Mutations in a minibinder designed against the taurine import ATP-binding protein TauB

Target, bacterial TauB: METVETLARAPDGRPPSGGSSISFRGVTKRYPGAKGSTGATLALDDFNLEIASSEIFSIVGPTGCGKSTALNLVAGFEAVSAGGVYAGNHAVSEPGMDRAVVFQHPSLFPWLSVMDNVTLGLKCRGVCAAEREARATHLLREVGLSGFERHYPYQLSGGMQQRVQIARALISEPRVLLMDEPFGALDYQTRLMMQRLLLDLWKVFRPTIFFITHDVAEAIYISDHVVVMTGRPGKVKVKIEVTEPKPRSYQFLSSPEFVALQAKLLEAVQQAADAVHGAARSADRRMEVH

Starting binder, 87 residues: SEYHEILYKIYQVVVNPEGLQDILKRFGVEGYAEWLLDAFEKRGYSLENTLDAVEFLLGEAEGEEAKNQREFLEEFKRQVKERIAER

Predicted structure:
């Protein structure tokens, strides 16, 4: 008879470590001018945001509003220009073992098998072959890829490749999982299945998830909170809470609460996009932008 | 261990070629390698462990499609060797 703890176990049978909070405190990020361009670009200006431990948090907004910049700062791939980013109690200043990233395009090494792709991070951590293979076998079963261990990326569908990428990220048991449009290249039905998979995996591992998407319905479906970012520099325009308990049925997608949240977020995203277009002063062509 | 901390951090930078390519376009291969190595030295990481970690990942980054990873890792290795020689 299964206990409550059975669903909360990590791949190696240990209790989940849980997630770390994420805190942006007065963050400014400037980029120097690109080669051949003039002037610095201000991506974030006095940006403040709090994400609770083990929360699924989504950011939506128009292209160029600073979403990927925020993600890269939490990943430690780039440094802030001012202020700080914190994962739990520690300032983020470089890549770390507690944070893992999943990108939109499958980034599997095509010369490595599924097993070798999923276990490479543990190999880098010095985990012995028997243990990393056991952990990978368990996690591949959790993502529905039992029997594909010796396959190569070219033998997998896009959805299967994303399942491998998620397994590769989760096998190291990160406290923070950063996801940049991870399902954006997938068809509608595959995307829905991946959203359900992500919620199932979150229930097992309880990482804090920072999720970037352009799909408002996706953001509402998976998240505890959704933020709309706008402008250059990036700013929080709207923050909403999604109170529907997890797990969420597909019936939630047609509920009055979902429809209301979707309408509010779509309007906010459109307003953010119109502000960029209105600054270009195309007044004689289209609708006015305030 | 320190070696495995270093190795895993470099792995995270190179494991996602799309993300790496965007960073390298923005900062240049040489500039980004310098930034990361400066961050490692600020942490007190040894240059010898850093060199060993880079060489391990170069051994794992085979094939034609590893070009961007290899380009970064070779430049990072070059800079580590340069700093060892300057001590």
């Amino acid at each position: 008879m299964e206990t409550v703890e059975t669903l909360a176990r990590a791949p190696d049978g240990r209790p989940p470590s849980g997630g770390s909070s994420i805190s942006f405190r007065g963050v400014t990020k400037r980029y120097p001018g690109a080669k051949g361009s003039t002037g610095a670009t201000l991506a974030l200006d006095d940006f403040n945001l709090e994400i609770a431990s083990s929360e699924i948090f989504s950011i939506v907004g128009p292209t160029g509003c600073g979403k990927s910049t925020a993600l890269n700062l939490v990943a430690g791939f780039e440094a802030v220009s001012a202020g700080g980013v914190y994962a739990g109690n520690h300032a983020v200043s470089e890549p770390g073992m507690d944070r893992a990233v999943v990108f939109q395009h499958p980034s599997l090494f095509p010369w490595l098998s599924v097993m070798d792709n999923v276990t490479l991070g543990l190999k880098c951590r010095g985990v012995c072959a028997a243990e990393r293979e056991a952990r990978a076998t368990h996690l591949l079963r959790e993502v529905g890829l039992s029997g594909f261990e010796r396959h190569y990326p070219y033998q997998l569908s896009g959805g299967m490749q994303q399942r491998v990428q998620i397994a590769r990220a989760l096998i190291s048991e990160p406290r923070v999982l950063l996801m940049d449009e991870p399902f954006g290249a997938l068809d509608y039905q595959t995307r829905l299945m991946m959203q359900r998979l992500l919620l199932d995996l979150w229930k097992v591992f309880r990482p804090t998830i920072f999720f970037i998407t352009h799909d408002v319905a996706e953001a509402i479906y998976i998240s505890d909170h959704v933020v709309v970012m706008t402008g250059r520099p990036g700013k929080v325009k709207v923050k909403i809470e999604v109170t529907e308990p997890k797990p969420r049925s597909y019936q939630f997608l047609s509920s009055p609460e979902f429809v209301a949240l979707q309408a509010k977020l779509l309007e906010a995203v459109q307003q953010a996009a119109d502000a960029v277009h209105g600054a270009a002063r195309s007044a004689d062509r289209r609708m006015e932008v305030h | 261990s320190e070696y495995h901390e270093i190795l895993y951090k470099i792995y995270q930078v190179v494991v996602n070629p799309e993300g790496l390519q965007d960073i390298l376009k923005r900062f240049g291969v040489e500039g980004y390698a310098e930034w990361l190595l400066d961050a490692f030295e600020k942490r007190g990481y040894s240059l010898e462990n850093t060199l060993d970690a880079v060489e391990f990942l170069l051994g794992e980054a085979e094939g034609e499609e590893a070009k961007n990873q290899r380009e970064f890792l070779e430049e990072f290795k070059r800079q580590v060797k340069e700093r060892i020689a300057e001590r």

Binder helix 1 lies against the target's Glu94–Met97 loop and the helical stretch around Cys124. Helices 2 and 3 cover target Tyr31, Phe77 and Glu78, while helix 4 and the following loop reach target Lys123 and Trp111. All structures and binding outcomes here are computed, not measured. Each design is compared with the baseline, the best design up to that point. Mutated positions belong to the binder, and their contact partners to the target.

The H4W/Q12S variant is predicted to lose much of its affinity. In helix 1, His4 rests on Arg125 and Gly126, whereas the larger tryptophan lies against Leu120, Lys123 and Cys124. Gln12 hydrogen-bonds to the backbone of Gly96 and Arg99, but the short serine only touches Phe77. Binder Tyr8 also loses its bond to Ser172, suggesting that either mutation, or both, unseats the helix.

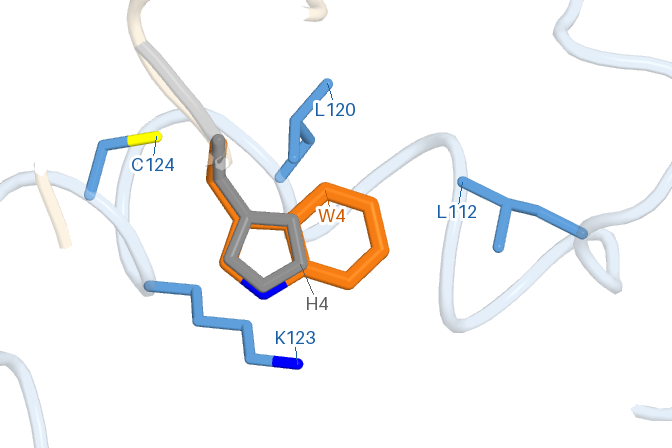
H4W near target Leu120, Lys123 and Cys124, with the old binder laid onto the new pose (old side chain gray, new orange, target blue). Dashes in these pictures mark polar contacts in a single prediction; the description keeps to bonds found in a majority of the models.

A61P/E62D makes the binder bind worse in the model. Both loop positions go from grazing Trp111 to engaging it, Pro61 through a backbone hydrogen bond. However, binder Glu60 loses its own backbone bond to Trp111, perhaps because the rigid proline reshapes the loop.

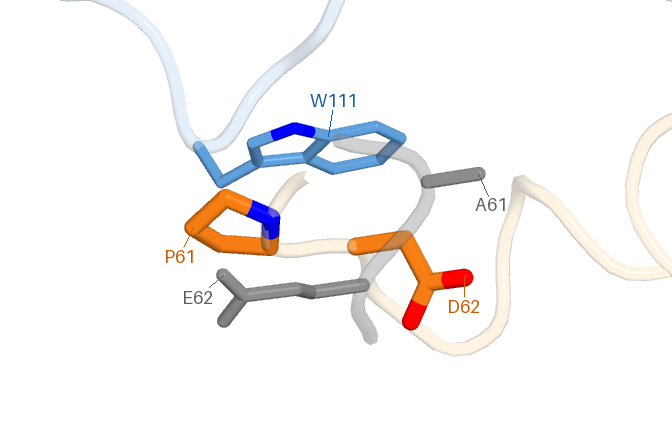
A61P/E62D beside target Trp111, with the old binder laid onto the new pose.

The F56I/E65R variant's predicted grip is far looser. In helix 4, Phe56 lies against Lys123, which isoleucine no longer steadily reaches. In the loop, Arg65 touches Pro110 as glutamate does, despite the reversed charge. These contacts do not account for so large a loss.

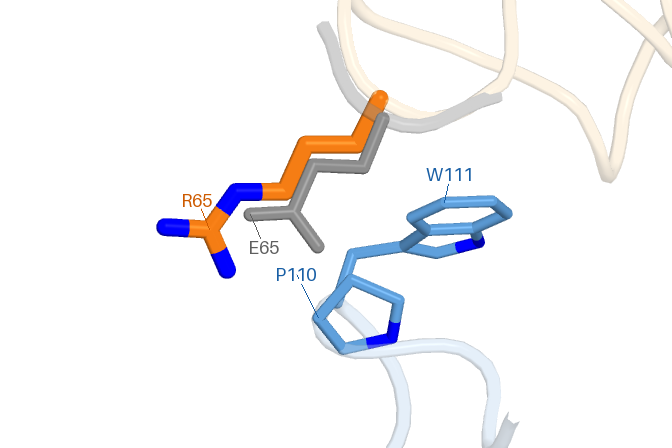
E65R with target Pro110 and Trp111.

H4E/K25E is computed to be strongly destabilizing for binding. Glu4 keeps the Arg125 contact but gives up Gly126, and gains no salt bridge. Position 25, in helix 2, has no lasting contact with either side chain, so any effect of its charge reversal is probably indirect.

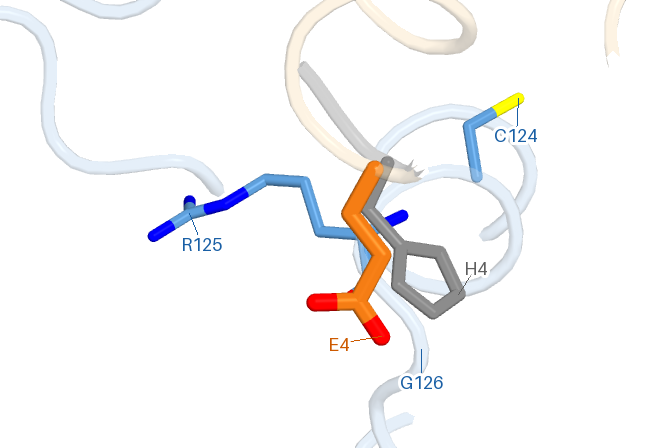
H4E with target Cys124, Arg125 and Gly126.

The H4Q/R26Y variant also suffers a large drop in predicted affinity. Gln4 retains Arg125 but not Gly126. In helix 2, Tyr26 meets Tyr31 as arginine does, while binder Phe27 loses Glu78. Every His4 replacement forfeits Gly126, hinting that the imidazole ring fits this spot, though none is tested alone.

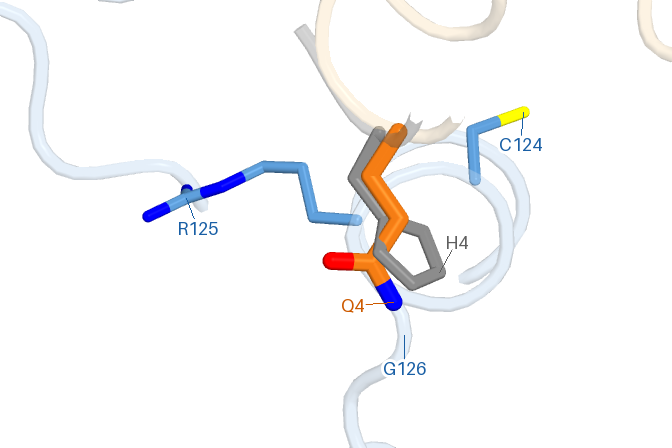
H4Q with target Cys124, Arg125 and Gly126.

V15L/E18L weakens modelled binding. Leu15, in helix 1, adds Phe109 to valine's contact with Arg168. Leu18, in helix 2, still touches His105 but cannot make glutamate's hydrogen bond to its backbone. That polar loss may outweigh the extra hydrophobic contact.

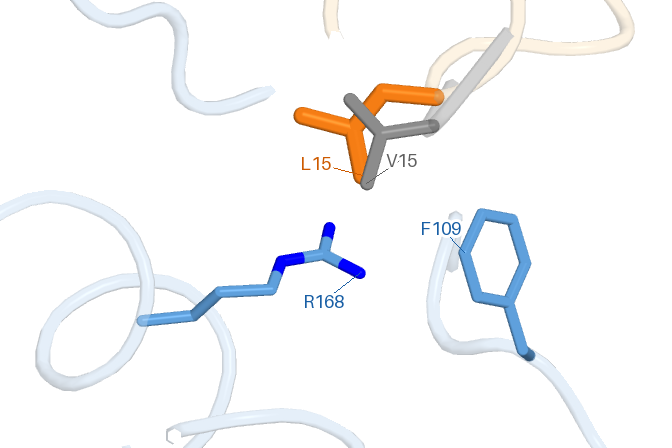
V15L with target Phe109 and Arg168.

The G19H/F27Y variant's predicted grip is tighter, and it becomes the baseline. Both positions are in helix 2. Gly19 scarcely reaches Phe103, whereas histidine sits against Phe77 and Phe103 and hydrogen-bonds to Asn72. Tyr27 preserves phenylalanine's contacts with Tyr31 and Glu78, adds Pro32, and forms hydrogen bonds to Lys29 and Glu78. Polar rings seem to suit these mixed aromatic and polar surfaces, but the two contributions cannot be separated.

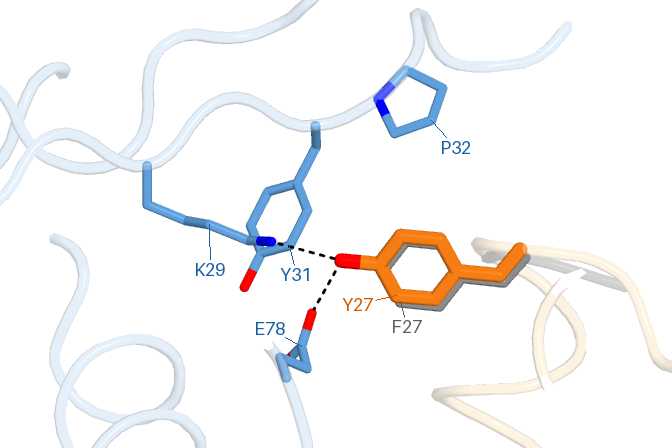
F27Y with target Lys29, Tyr31, Pro32 and Glu78.

V14A/E62K is computed to be neutral for binding, and is not retained. Position 14, in helix 1, stays clear of the target. Lys62 lies against Trp111, which glutamate only brushes, but binder Glu65 loses contact with that ring, so the changes may cancel.

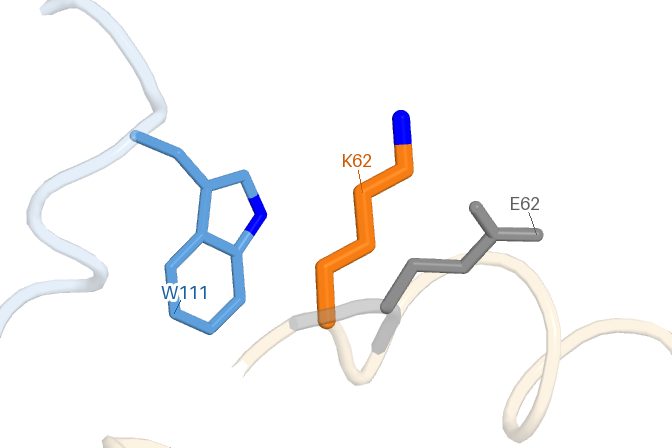
E62K beside target Trp111.

The E65F/A66F variant roughly keeps its predicted affinity, and the baseline stands. In the loop, Phe65 trades Pro110 for Phe109 and still touches Trp111. Phe66 lacks alanine's contact with Trp111, and binder Glu60 loses its backbone bond there. The added aromatic bulk appears to shuffle contacts without net benefit.

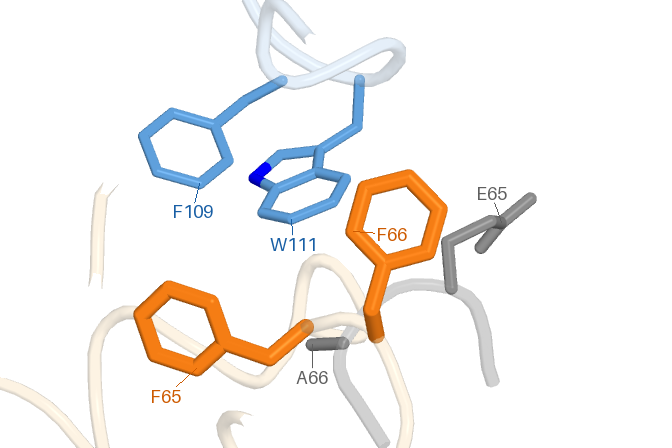
E65F/A66F near target Phe109 and Trp111, with the old binder laid onto the new pose.

P17D/F56E leaves modelled binding about the same and is set aside. Asp17, in helix 2, only grazes Ser107, on which proline rests, and Glu56 loses phenylalanine's contact with Lys123. Loss of that contact is therefore unlikely to explain the F56I/E65R result by itself.

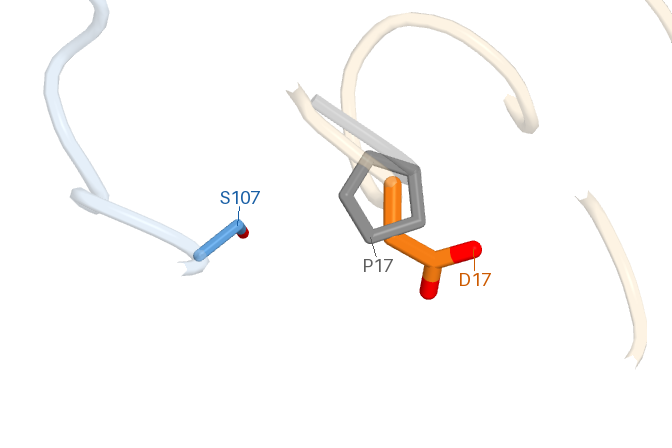
P17D beside target Ser107.

The K9R/Y11W variant's predicted grip is looser. In helix 1, Arg9 hydrogen-bonds to the Pro95 backbone but gives up lysine's salt bridge with Glu94. Trp11 keeps tyrosine's contacts with Leu120, Gly121 and Cys124 and adds Arg168. The lost ion pair is a plausible cause, although the larger ring may also contribute.

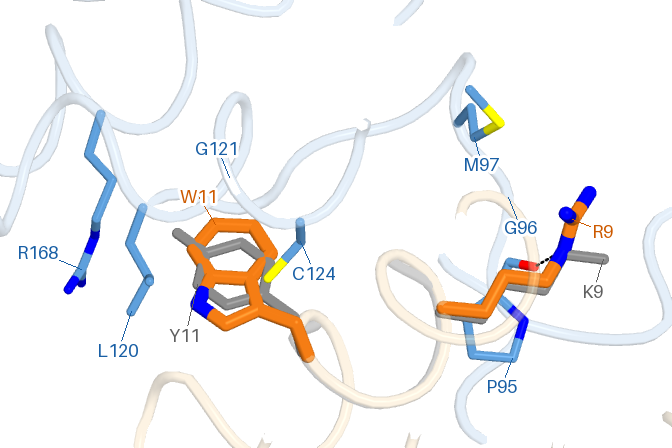
K9R/Y11W with target Pro95, Gly96, Met97, Leu120, Gly121, Cys124 and Arg168.

V14I/A61L is computed to be stabilizing for binding and is carried forward as the baseline. Ile14, like valine, makes no steady target contact. Leu61 settles against Trp111, which alanine hardly reaches, and binder Glu62 now meets the ring too. Unlike proline, leucine covers the indole while sparing the backbone bond from binder Glu60. This may explain the gain, though Ile14 could act indirectly.

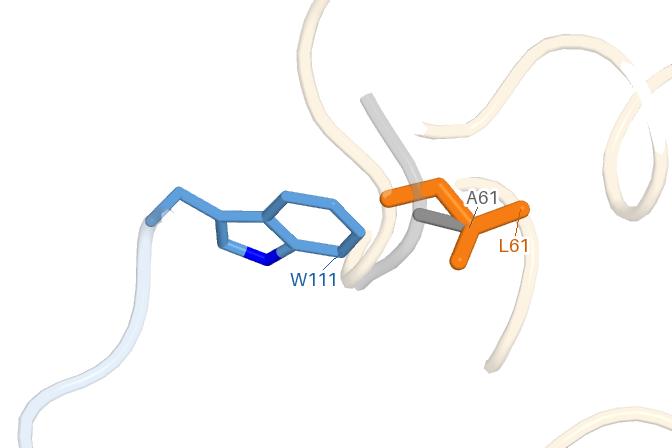
A61L beside target Trp111.

The Y32Q/E65D variant holds about the same predicted affinity and is not adopted. In helix 3, Gln32 preserves tyrosine's hydrogen bond to the Phe77 backbone, so a ring seems unnecessary here. The shorter Asp65 still touches Pro110.

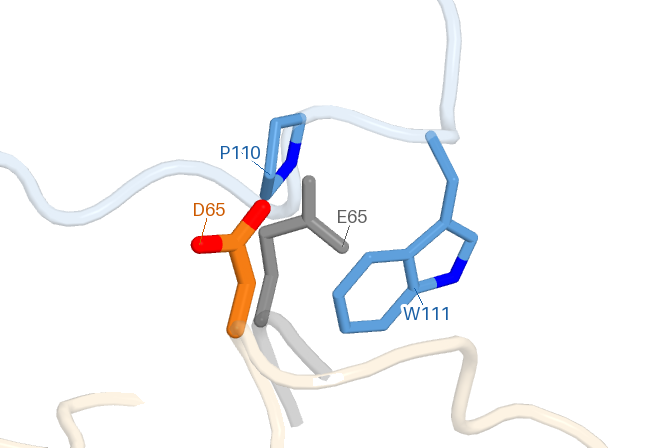
E65D with target Pro110 and Trp111.

L7A/V15E makes little difference to modelled binding, leaving the baseline unchanged. In helix 1, Ala7 still reaches Cys124, as leucine does. Glu15 gains a salt bridge with Arg168 but loses valine's contact with Phe109, apparently an even exchange.

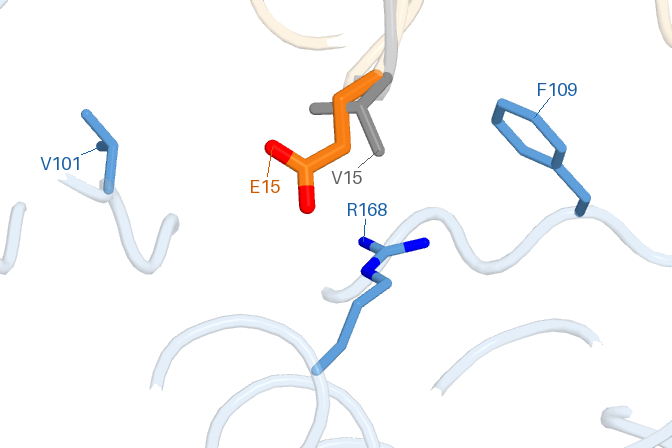
V15E with target Val101, Phe109 and Arg168.

The P17Q/R26M variant's predicted grip is no tighter or looser, and it is not kept. Gln17 replaces proline's packing against Ser107 with a backbone hydrogen bond. Met26 stays against Tyr31 but cannot form arginine's salt bridge with Glu78, which seems dispensable in this pairing.

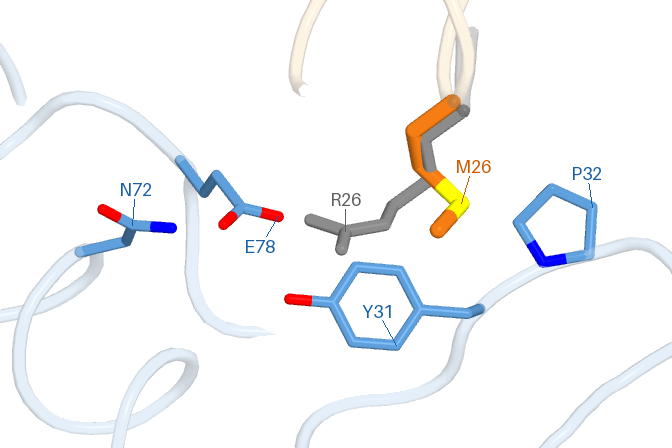
R26M with target Tyr31, Pro32, Asn72 and Glu78.

The best design overall combines G19H/F27Y with V14I/A61L. It is predicted to bind far better than the starting binder, with a confidently modelled interface.

Final binder: SEYHEILYKIYQVIVNPEHLQDILKRYGVEGYAEWLLDAFEKRGYSLENTLDAVEFLLGELEGEEAKNQREFLEEFKRQVKERIAER

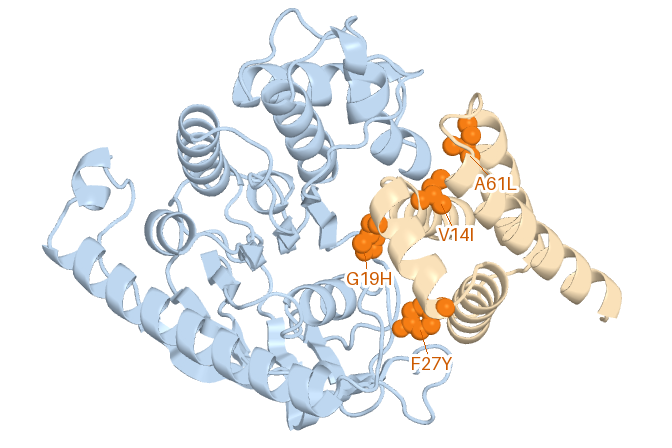
The final complex, with the target pale blue, the binder pale orange and side chains that differ from the start as orange spheres.

The predictions favor a binder whose rings both pack and hydrogen-bond: His19 against target Asn72, Phe77 and Phe103, and Tyr27 against target Lys29, Tyr31 and Glu78. They also favor an aliphatic Leu61 over target Trp111, with Ile14 accompanying it and the backbone bond from Glu60 intact. In helix 1, they support keeping His4 by target Gly126, Lys9 paired with target Glu94, and Gln12 long and polar enough to bond the target backbone. Glu18 is likewise best kept as a hydrogen-bonding residue. Binder positions 7, 17 and 32 appear more permissive.

Mutations to avoid include His4 replacements, Ser12, Leu18, Pro61, and the pairs K9R/Y11W and F56I/E65R. Because every design changes two residues, these preferences for single positions remain inferences.